The target was the Co-chaperone DjlA N-terminal domain-containing protein from Gammaproteobacteria.

Target sequence: MLALLRSLFREVMSGNNGSGAAETAAVQLATASLLCEVSRADNHYDAREEKAKIHLLNHLLEIDDAAARALLAQARHKSENAISLFDFTNKLRALEQAERFELIKAMWQVAYADGHLDPQEEAVIRQVADLIYLDHPEFIRAKLAVVQTA

Starting minibinder sequence: SEERERKLREIKRALRAFERAYVLVVLADAELRDPNDPEYEVEISAGGGEVKMVLRARSKRLLLLIIGFFLLLRRRYPGIPIEMTIRRIKN

A model of the two together, with the target as the first chain:
């Protein structure tokens, strides 16, 4: 599952045109930034959410801990200075429905890292799913995949 | 100018704060939602597009909330061009 998602991200971004590496980096940063948006939603620092973000980036992007931490530092800055969730979702237009599902599932994994779902975090995930046009049944399926297996 | 840039930073903060509150209102509105309600994508932009926010609205109540915020924003910053675009999504 995670290996398939990593492959799909790399293949889709690198195959579009002559600037595949730059587009891949933008998608990676937008993805990491959306994970930060979730953890910022409740104004509560939680080390389990931070560890979850590192692990998700390790597996989603096939990068080591140092690279994941560096990416998160950039993403945190982007999240803090963003105007709108659209700043990030706009970079994700090339994702197919399966990839959009995995992104939303990853956001649920961050939100549920401490075993609880805060309404503010759910609200952010809902708005992101709307902005990337992921159907409501898929949004619910992603949530249940995280909550029922935790 | 410095004043223009300061006003644009204020608008950015206002848009960000509105979006944070808006997503919570969306949860409350979902209890009132009719499946037949129209859906919209709404963009508010300022400074000729330098500053932009996009929201999905799943009801006319939410659309009116966004319109109300837009009008207050234009009233507060009359010297900055502020535009809104509303697109209806599938009936």
């Amino acid at each position: 599952m995670l290996a398939l998602l990593r492959s799909l991200f790399r293949e889709v971004m690198s195959g579009n045109n002559g600037s595949g590496a730059a587009e891949t980096a933008a998608v990676q940063l937008a993805t990491a930034s959306l994970l930060c948006e979730v953890s910022r939603a409740d104004n509560h620092y939680d080390a389990r959410e931070e560890k979850a973000k590192i692990h998700l980036l390790n597996h989603l992007l096939e990068i080591d801990d140092a690279a994941a931490r560096a990416l998160l530092a950039q993403a945190r800055h982007k999240s803090e200075n963003a105007i709108s969730l659209f700043d990030f979702t706009n970079k994700l237009r090339a994702l197919e429905q399966a990839e959009r599902f995995e992104l939303i599932k990853a956001m649920w994994q961050v939100a549920y890292a401490d075993g609880h779902l805060d309404p503010q975090e759910e609200a952010v995930i809902r708005q992101v799913a709307d902005l990337i046009y992921l159907d409501h049944p898929e949004f619910i399926r992603a949530k249940l995949a995280v909550v029922q297996t935790a | 100018s410095e004043e223009r840039e300061r006003k644009l930073r204020e608008i950015k903060r206002a848009l960000r704060a509105f979006e944070r509150a808006y997503v919570l209102v969306v949860l409350a509105d979902a209890e009132l939602r009719d499946p037949n309600d129209p859906e919209y994508e709404v963009e508010i932009s300022a400074g000729g597009g330098e500053v932009k926010m996009v929201l999905r609205a799943r009801s006319k109540r939410l659309l009116l909330l966004i319109i109300g915020f837009f009008l207050l924003l234009r009233r507060r910053y009359p010297g900055i061009p502020i535009e809104m675009t509303i697109r209806r999504i599938k009936n």

All structures and outcomes below came from computation, not from experimental measurement.

## Candidate 1: V23A

In a word, the prediction for V23A was "better". In the binder's first helix, V23 had rested against the target's helical residues A123 and Q127. Alanine kept only the A123 contact, while binder L27 gained one with target E122. The smaller side chain may have let the two helices fit together more comfortably. This candidate replaced the starting design as the current lead.

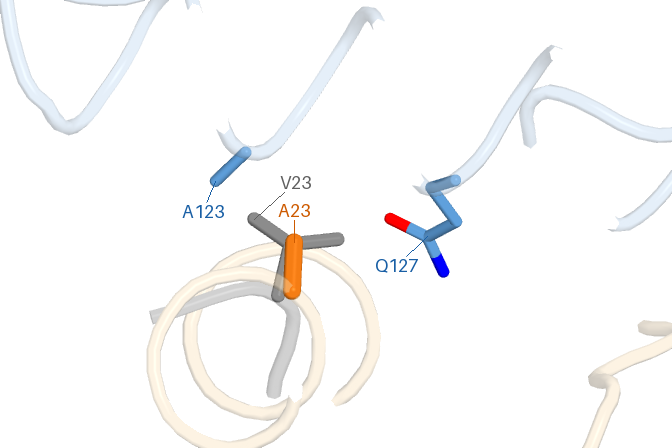
V23A beside target A123 and Q127, with the old side chain gray, the new one orange and target residues blue. The close-ups each come from a single predicted structure, whose polar contacts are dashed; only those that persist from model to model count as bonds in the text.

## Candidate 2: K12Y

The predicted consequence of K12Y was greatly weakened binding. K12, also in the binder's first helix, had lain against target I83, but the tyrosine variant could not be placed reliably. Perhaps a rigid ring did not fit where a flexible lysine had. K12 stayed.

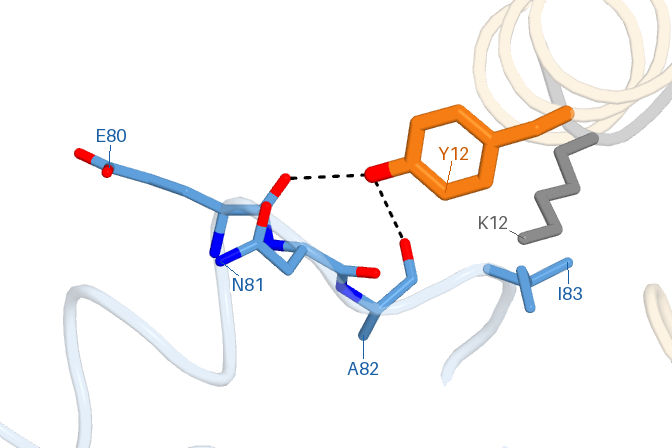
K12Y with target E80, N81, A82 and I83.

## Candidate 3: A23G

The binder with A23G was expected to bind far less avidly than the current lead. Glycine removed the methyl group that had touched target A123, and no dependable binding arrangement emerged. It also tends to destabilize helices, so both packing and backbone shape may have suffered. Alanine was kept.

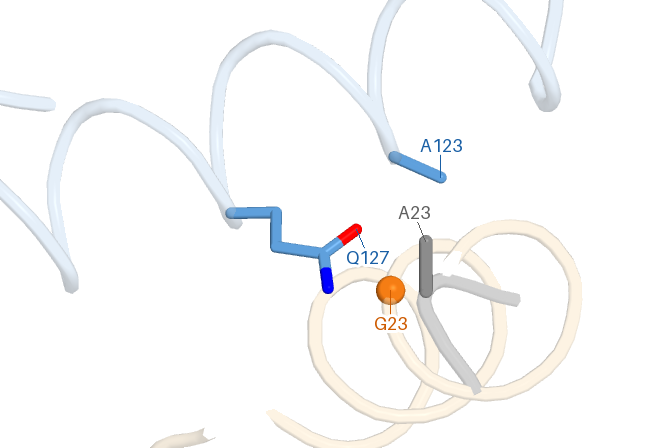
A23G overlaid on the earlier design's pose, with target A123 and Q127.

## Candidate 4: R20K/E41I

For R20K/E41I, the computed verdict was a loss. At binder position 20, lysine left a positive charge near target R40, just as arginine had. On the binder's first strand, E41 had hydrogen-bonded to target Y133, which isoleucine only grazed, and binder V54 lost contact with target L131. The missing hydrogen bond was a plausible cause, although the two substitutions could not be judged separately. Neither was kept.

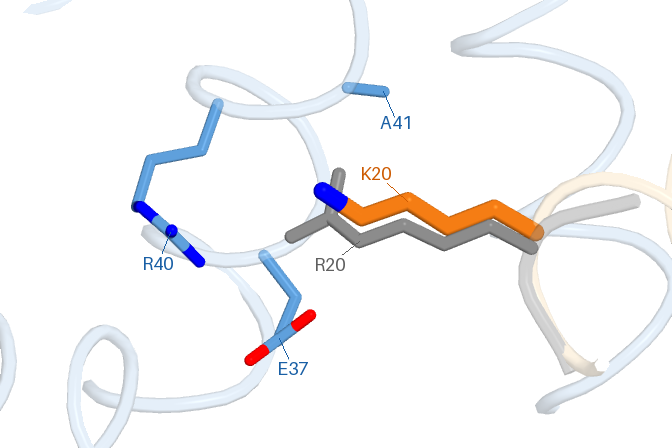
R20K with target E37, R40 and A41.

## Candidate 5: L24T/K52L

The L24T/K52L variant was modelled as a worse binder than the current lead. Binder L24 had packed against target Q120 and A123, whereas the shorter threonine scarcely reached A123. Position 52, on the binder's second strand, made only glancing contacts before and after. Binder E19 gained hydrogen bonds to target S84 and Q127, but binder L15 and V51 lost their packing on target I83. Lost nonpolar contact may have outweighed the new bonds, and the pair was dropped.

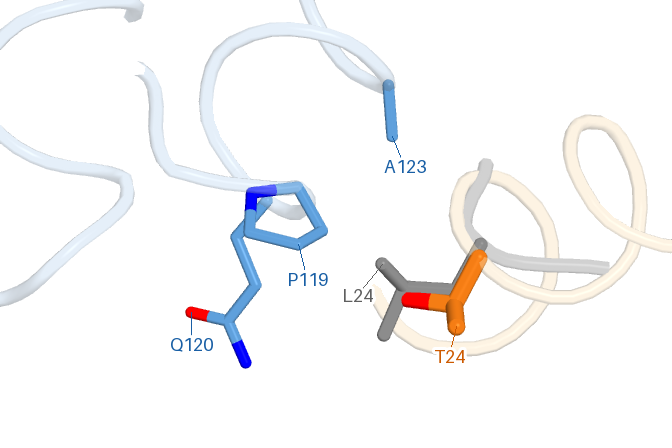
L24T with target P119, Q120 and A123.

## Candidate 6: E41W

The prediction for E41W came down to one word: worse. Tryptophan spread across target F86, L131 and Y133, but the glutamate's hydrogen bond to Y133 disappeared. So did the bond from binder R87 to that tyrosine, and the contact between binder V54 and target L131. Added hydrophobic surface apparently could not replace these interactions, and E41 remained.

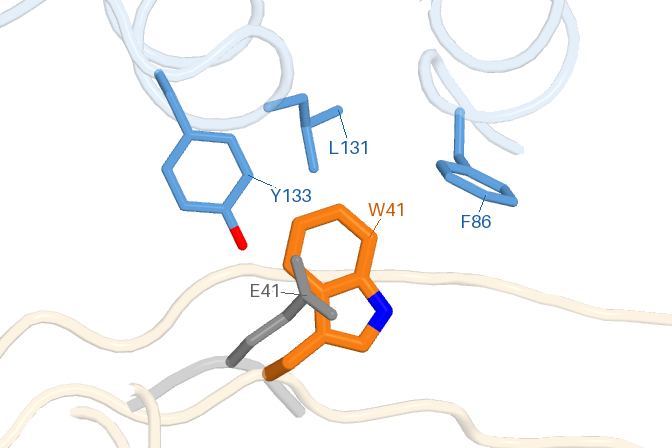
E41W with target F86, L131 and Y133.

## Candidate 7: E41F

E41F resulted in much weaker predicted binding and was set aside. Phenylalanine had no polar group to take over the hydrogen bond to target Y133, again suggesting that this bond mattered. The modelled complex was too uncertain to show why it fared worse than tryptophan.

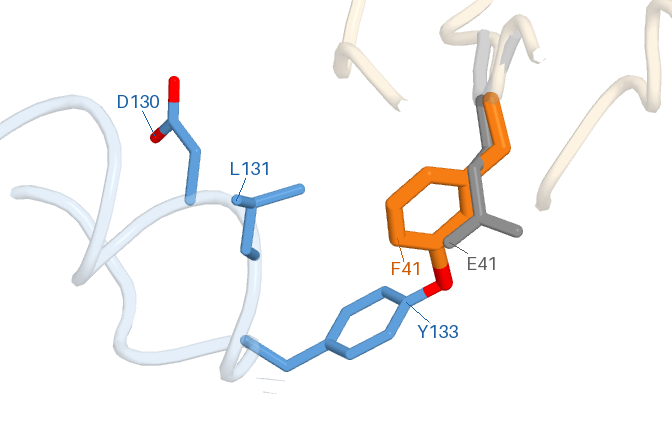
E41F with target D130, L131 and Y133.

## Candidate 8: A30D

With A30D, the binder was expected to hold the target more avidly than the current lead. A30, farther along the binder's first helix, had made no consistent contact. Aspartate formed a salt bridge with target R126, and binder V26 settled against the same arginine. Binder A23 and L24 also gained contacts with target Q127 and P119, respectively. The charge pair probably helped anchor this stretch of helix, and A30D was carried forward.

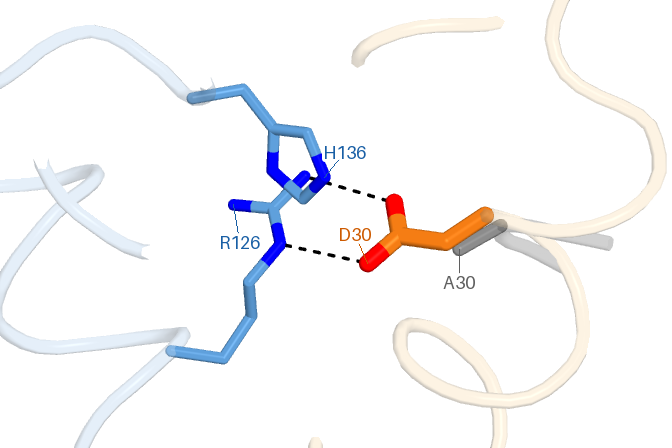
A30D with target R126 and H136.

## Candidate 9: L15F

The computed verdict on L15F was a gain. L15, in the binder's first helix, only brushed target I83 in the current lead. Phenylalanine packed against that loop residue, and binder R16 now did too. The broader ring likely covered the nonpolar isoleucine more fully. L15F joined the current lead.

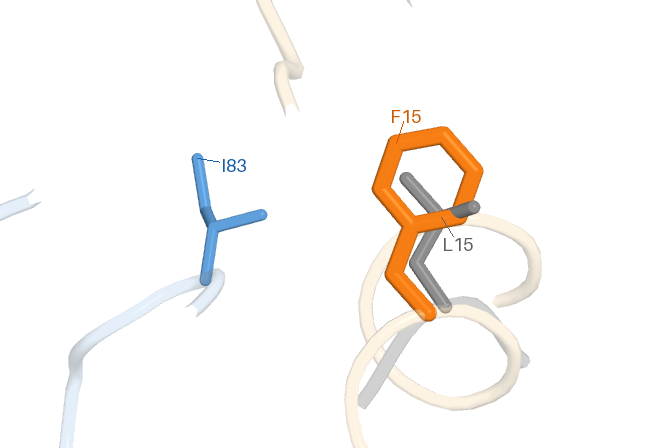
L15F with target I83.

## Candidate 10: A23Q

The A23Q variant was predicted to be a far worse binder than the current lead. Alanine had nestled against target A123 and Q127, while glutamine gave no trustworthy placement. Together with the valine and glycine results, this suggested a tight space that suited a methyl group and little more. A23 was retained.

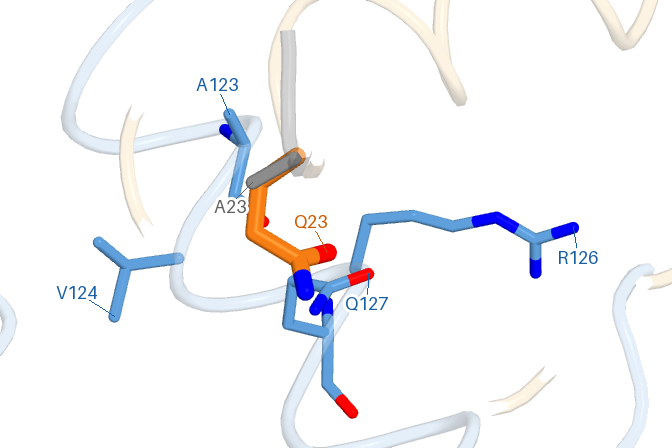
A23Q overlaid on the earlier design's pose, with target A123, V124, R126 and Q127.

## Candidate 11: D30N

Summed up in a word, predicted binding with D30N was worse. The salt bridge to target R126 gave way to a faint contact, and binder Y22 lost its packing on target Q127. Because asparagine is shaped like aspartate but uncharged, this comparison pointed to charge as the useful feature. D30 stayed.

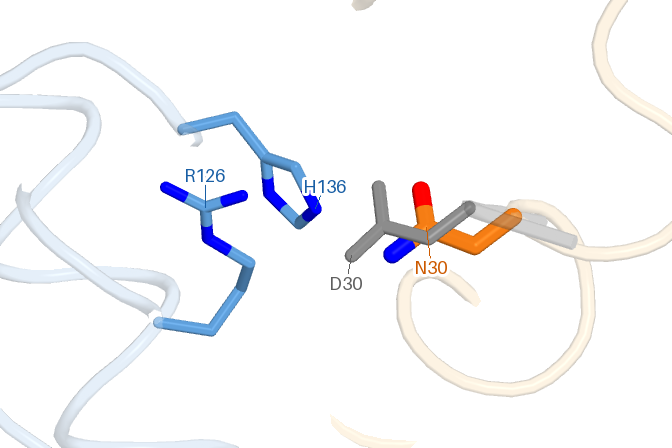
D30N with target R126 and H136.

## Candidate 12: S45V

The modelled consequence of S45V was roughly preserved binding. Neither serine nor valine at this site on the binder's first strand made lasting contact with the target, which probably explained the indifference. The current lead kept S45.

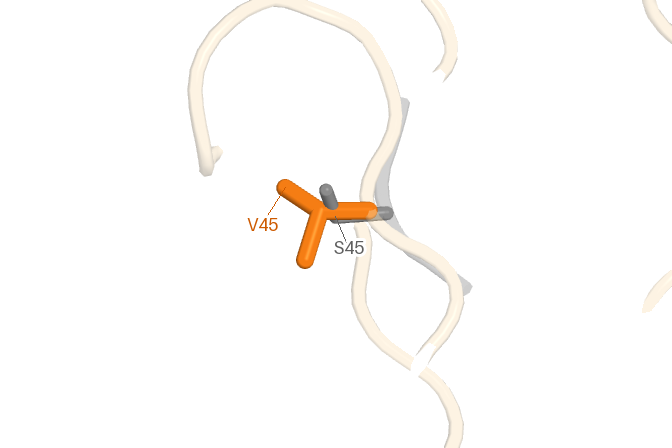
S45V, with no target residue near enough to be drawn.

## Candidate 13: F15K/E19M

The binder carrying F15K/E19M was expected to bind much less avidly than the current lead. Binder F15 had covered target I83, while E19 in the same helix had lain against target S84 and L85 and hydrogen-bonded to the L85 backbone. The variant had no reliable pose. Lysine put a charge in place of the ring, and methionine removed a good hydrogen-bond acceptor, so either or both could have been responsible. Both were discarded.

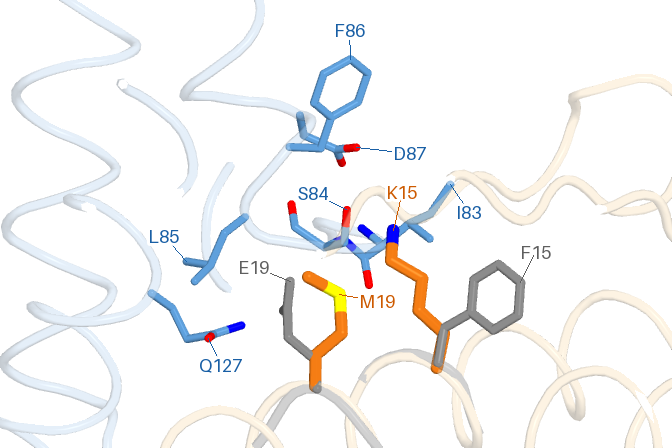
F15K/E19M overlaid on the earlier design's pose, with target I83, S84, L85, F86, D87 and Q127.

## Candidate 14: E50N/V51L

For E50N/V51L, the verdict was a predicted gain. On the binder's second strand, position 50 skimmed target I83 and position 51 packed against it, both before and after. Binder Y22 lost a contact with target Q127. Leucine may have fitted I83 more snugly, but the contacts did not explain the gain, and neither substitution was tested alone. Both entered the current lead.

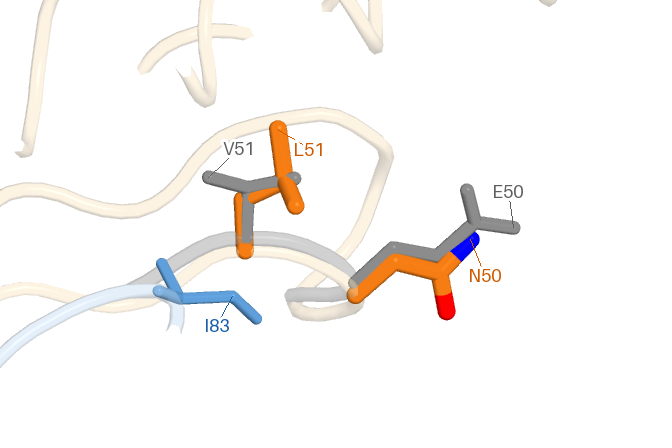
E50N/V51L with target I83.

## Candidate 15: L27I

The L27I variant was computed to be about as good a binder as the current lead. From the binder's first helix, leucine had touched target E122 and A123, whereas isoleucine touched A123 and R126. The two nonpolar shapes seemed to make an even trade, and L27 was left in place.

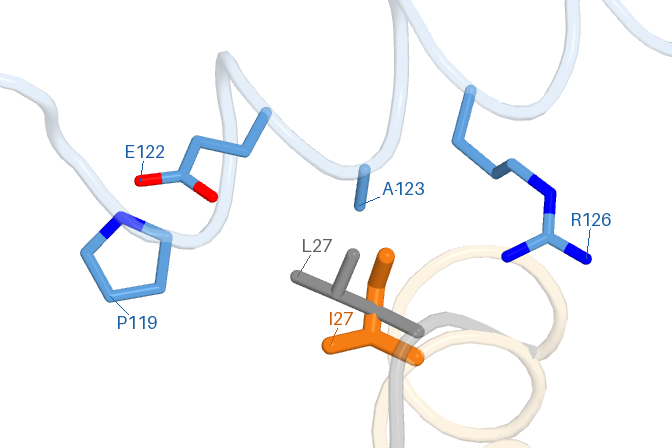
L27I with target P119, E122, A123 and R126.

## Candidate 16: M53S

The one-word prediction for M53S was "worse". M53, on the binder's second strand, had leaned on target S84, which serine hardly reached. Binder E19 gained a hydrogen bond to S84 but lost its packing on target L85, and the backbone of binder K52 lost its own bond to S84. Methionine's length may have supported the fit along this target loop, and it was kept.

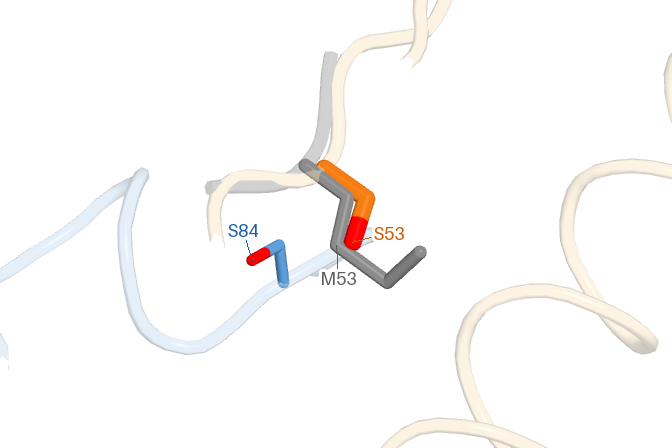
M53S with target S84.

## The design and its target

Candidate 14 ranked best overall. It carried L15F/V23A/A30D/E50N/V51L and was predicted to bind far better than the starting design, with a confidently modelled interface.

Final sequence: SEERERKLREIKRAFRAFERAYALVVLADDELRDPNDPEYEVEISAGGGNLKMVLRARSKRLLLLIIGFFLLLRRRYPGIPIEMTIRRIKN

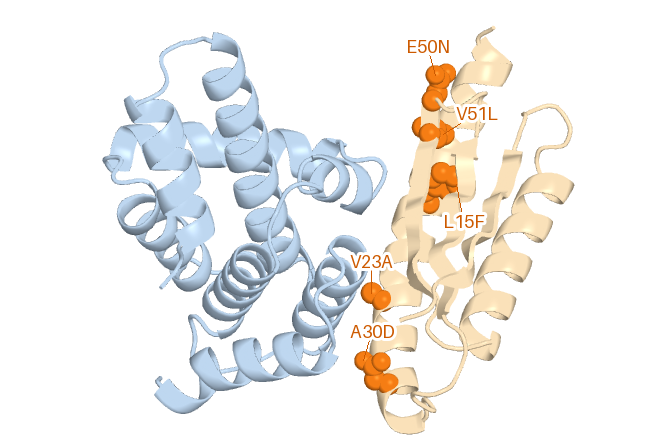
The whole final complex, with the target pale blue, the binder pale orange and side chains that differ from the start as orange spheres.

The predictions favored a binder that engaged three parts of the target. Around target I83, S84 and L85, they preferred sizeable nonpolar side chains, represented by binder F15, M53 and L51 (tested only alongside N50). The best design also kept a flexible K12, the backbone-binding E19 and a salt bridge from R16 to target E37.

Along the target helix bearing A123 and R126, they favored alanine at binder position 23, leucine or isoleucine at 27 and a negative charge at 30, with leucine retained at 24. Near target Y133, they favored a hydrogen-bonding glutamate at binder position 41, accompanied by R87 and by a salt bridge from R58 to target D130.

The predictions argued against glycine or anything larger than the alanine among the residues tried at binder position 23, tyrosine at 12, aromatic rings at 41, loss of the charge at 30 and serine at 53. R20K/E41I, L24T/K52L and F15K/E19M were also disfavored, though only as pairs.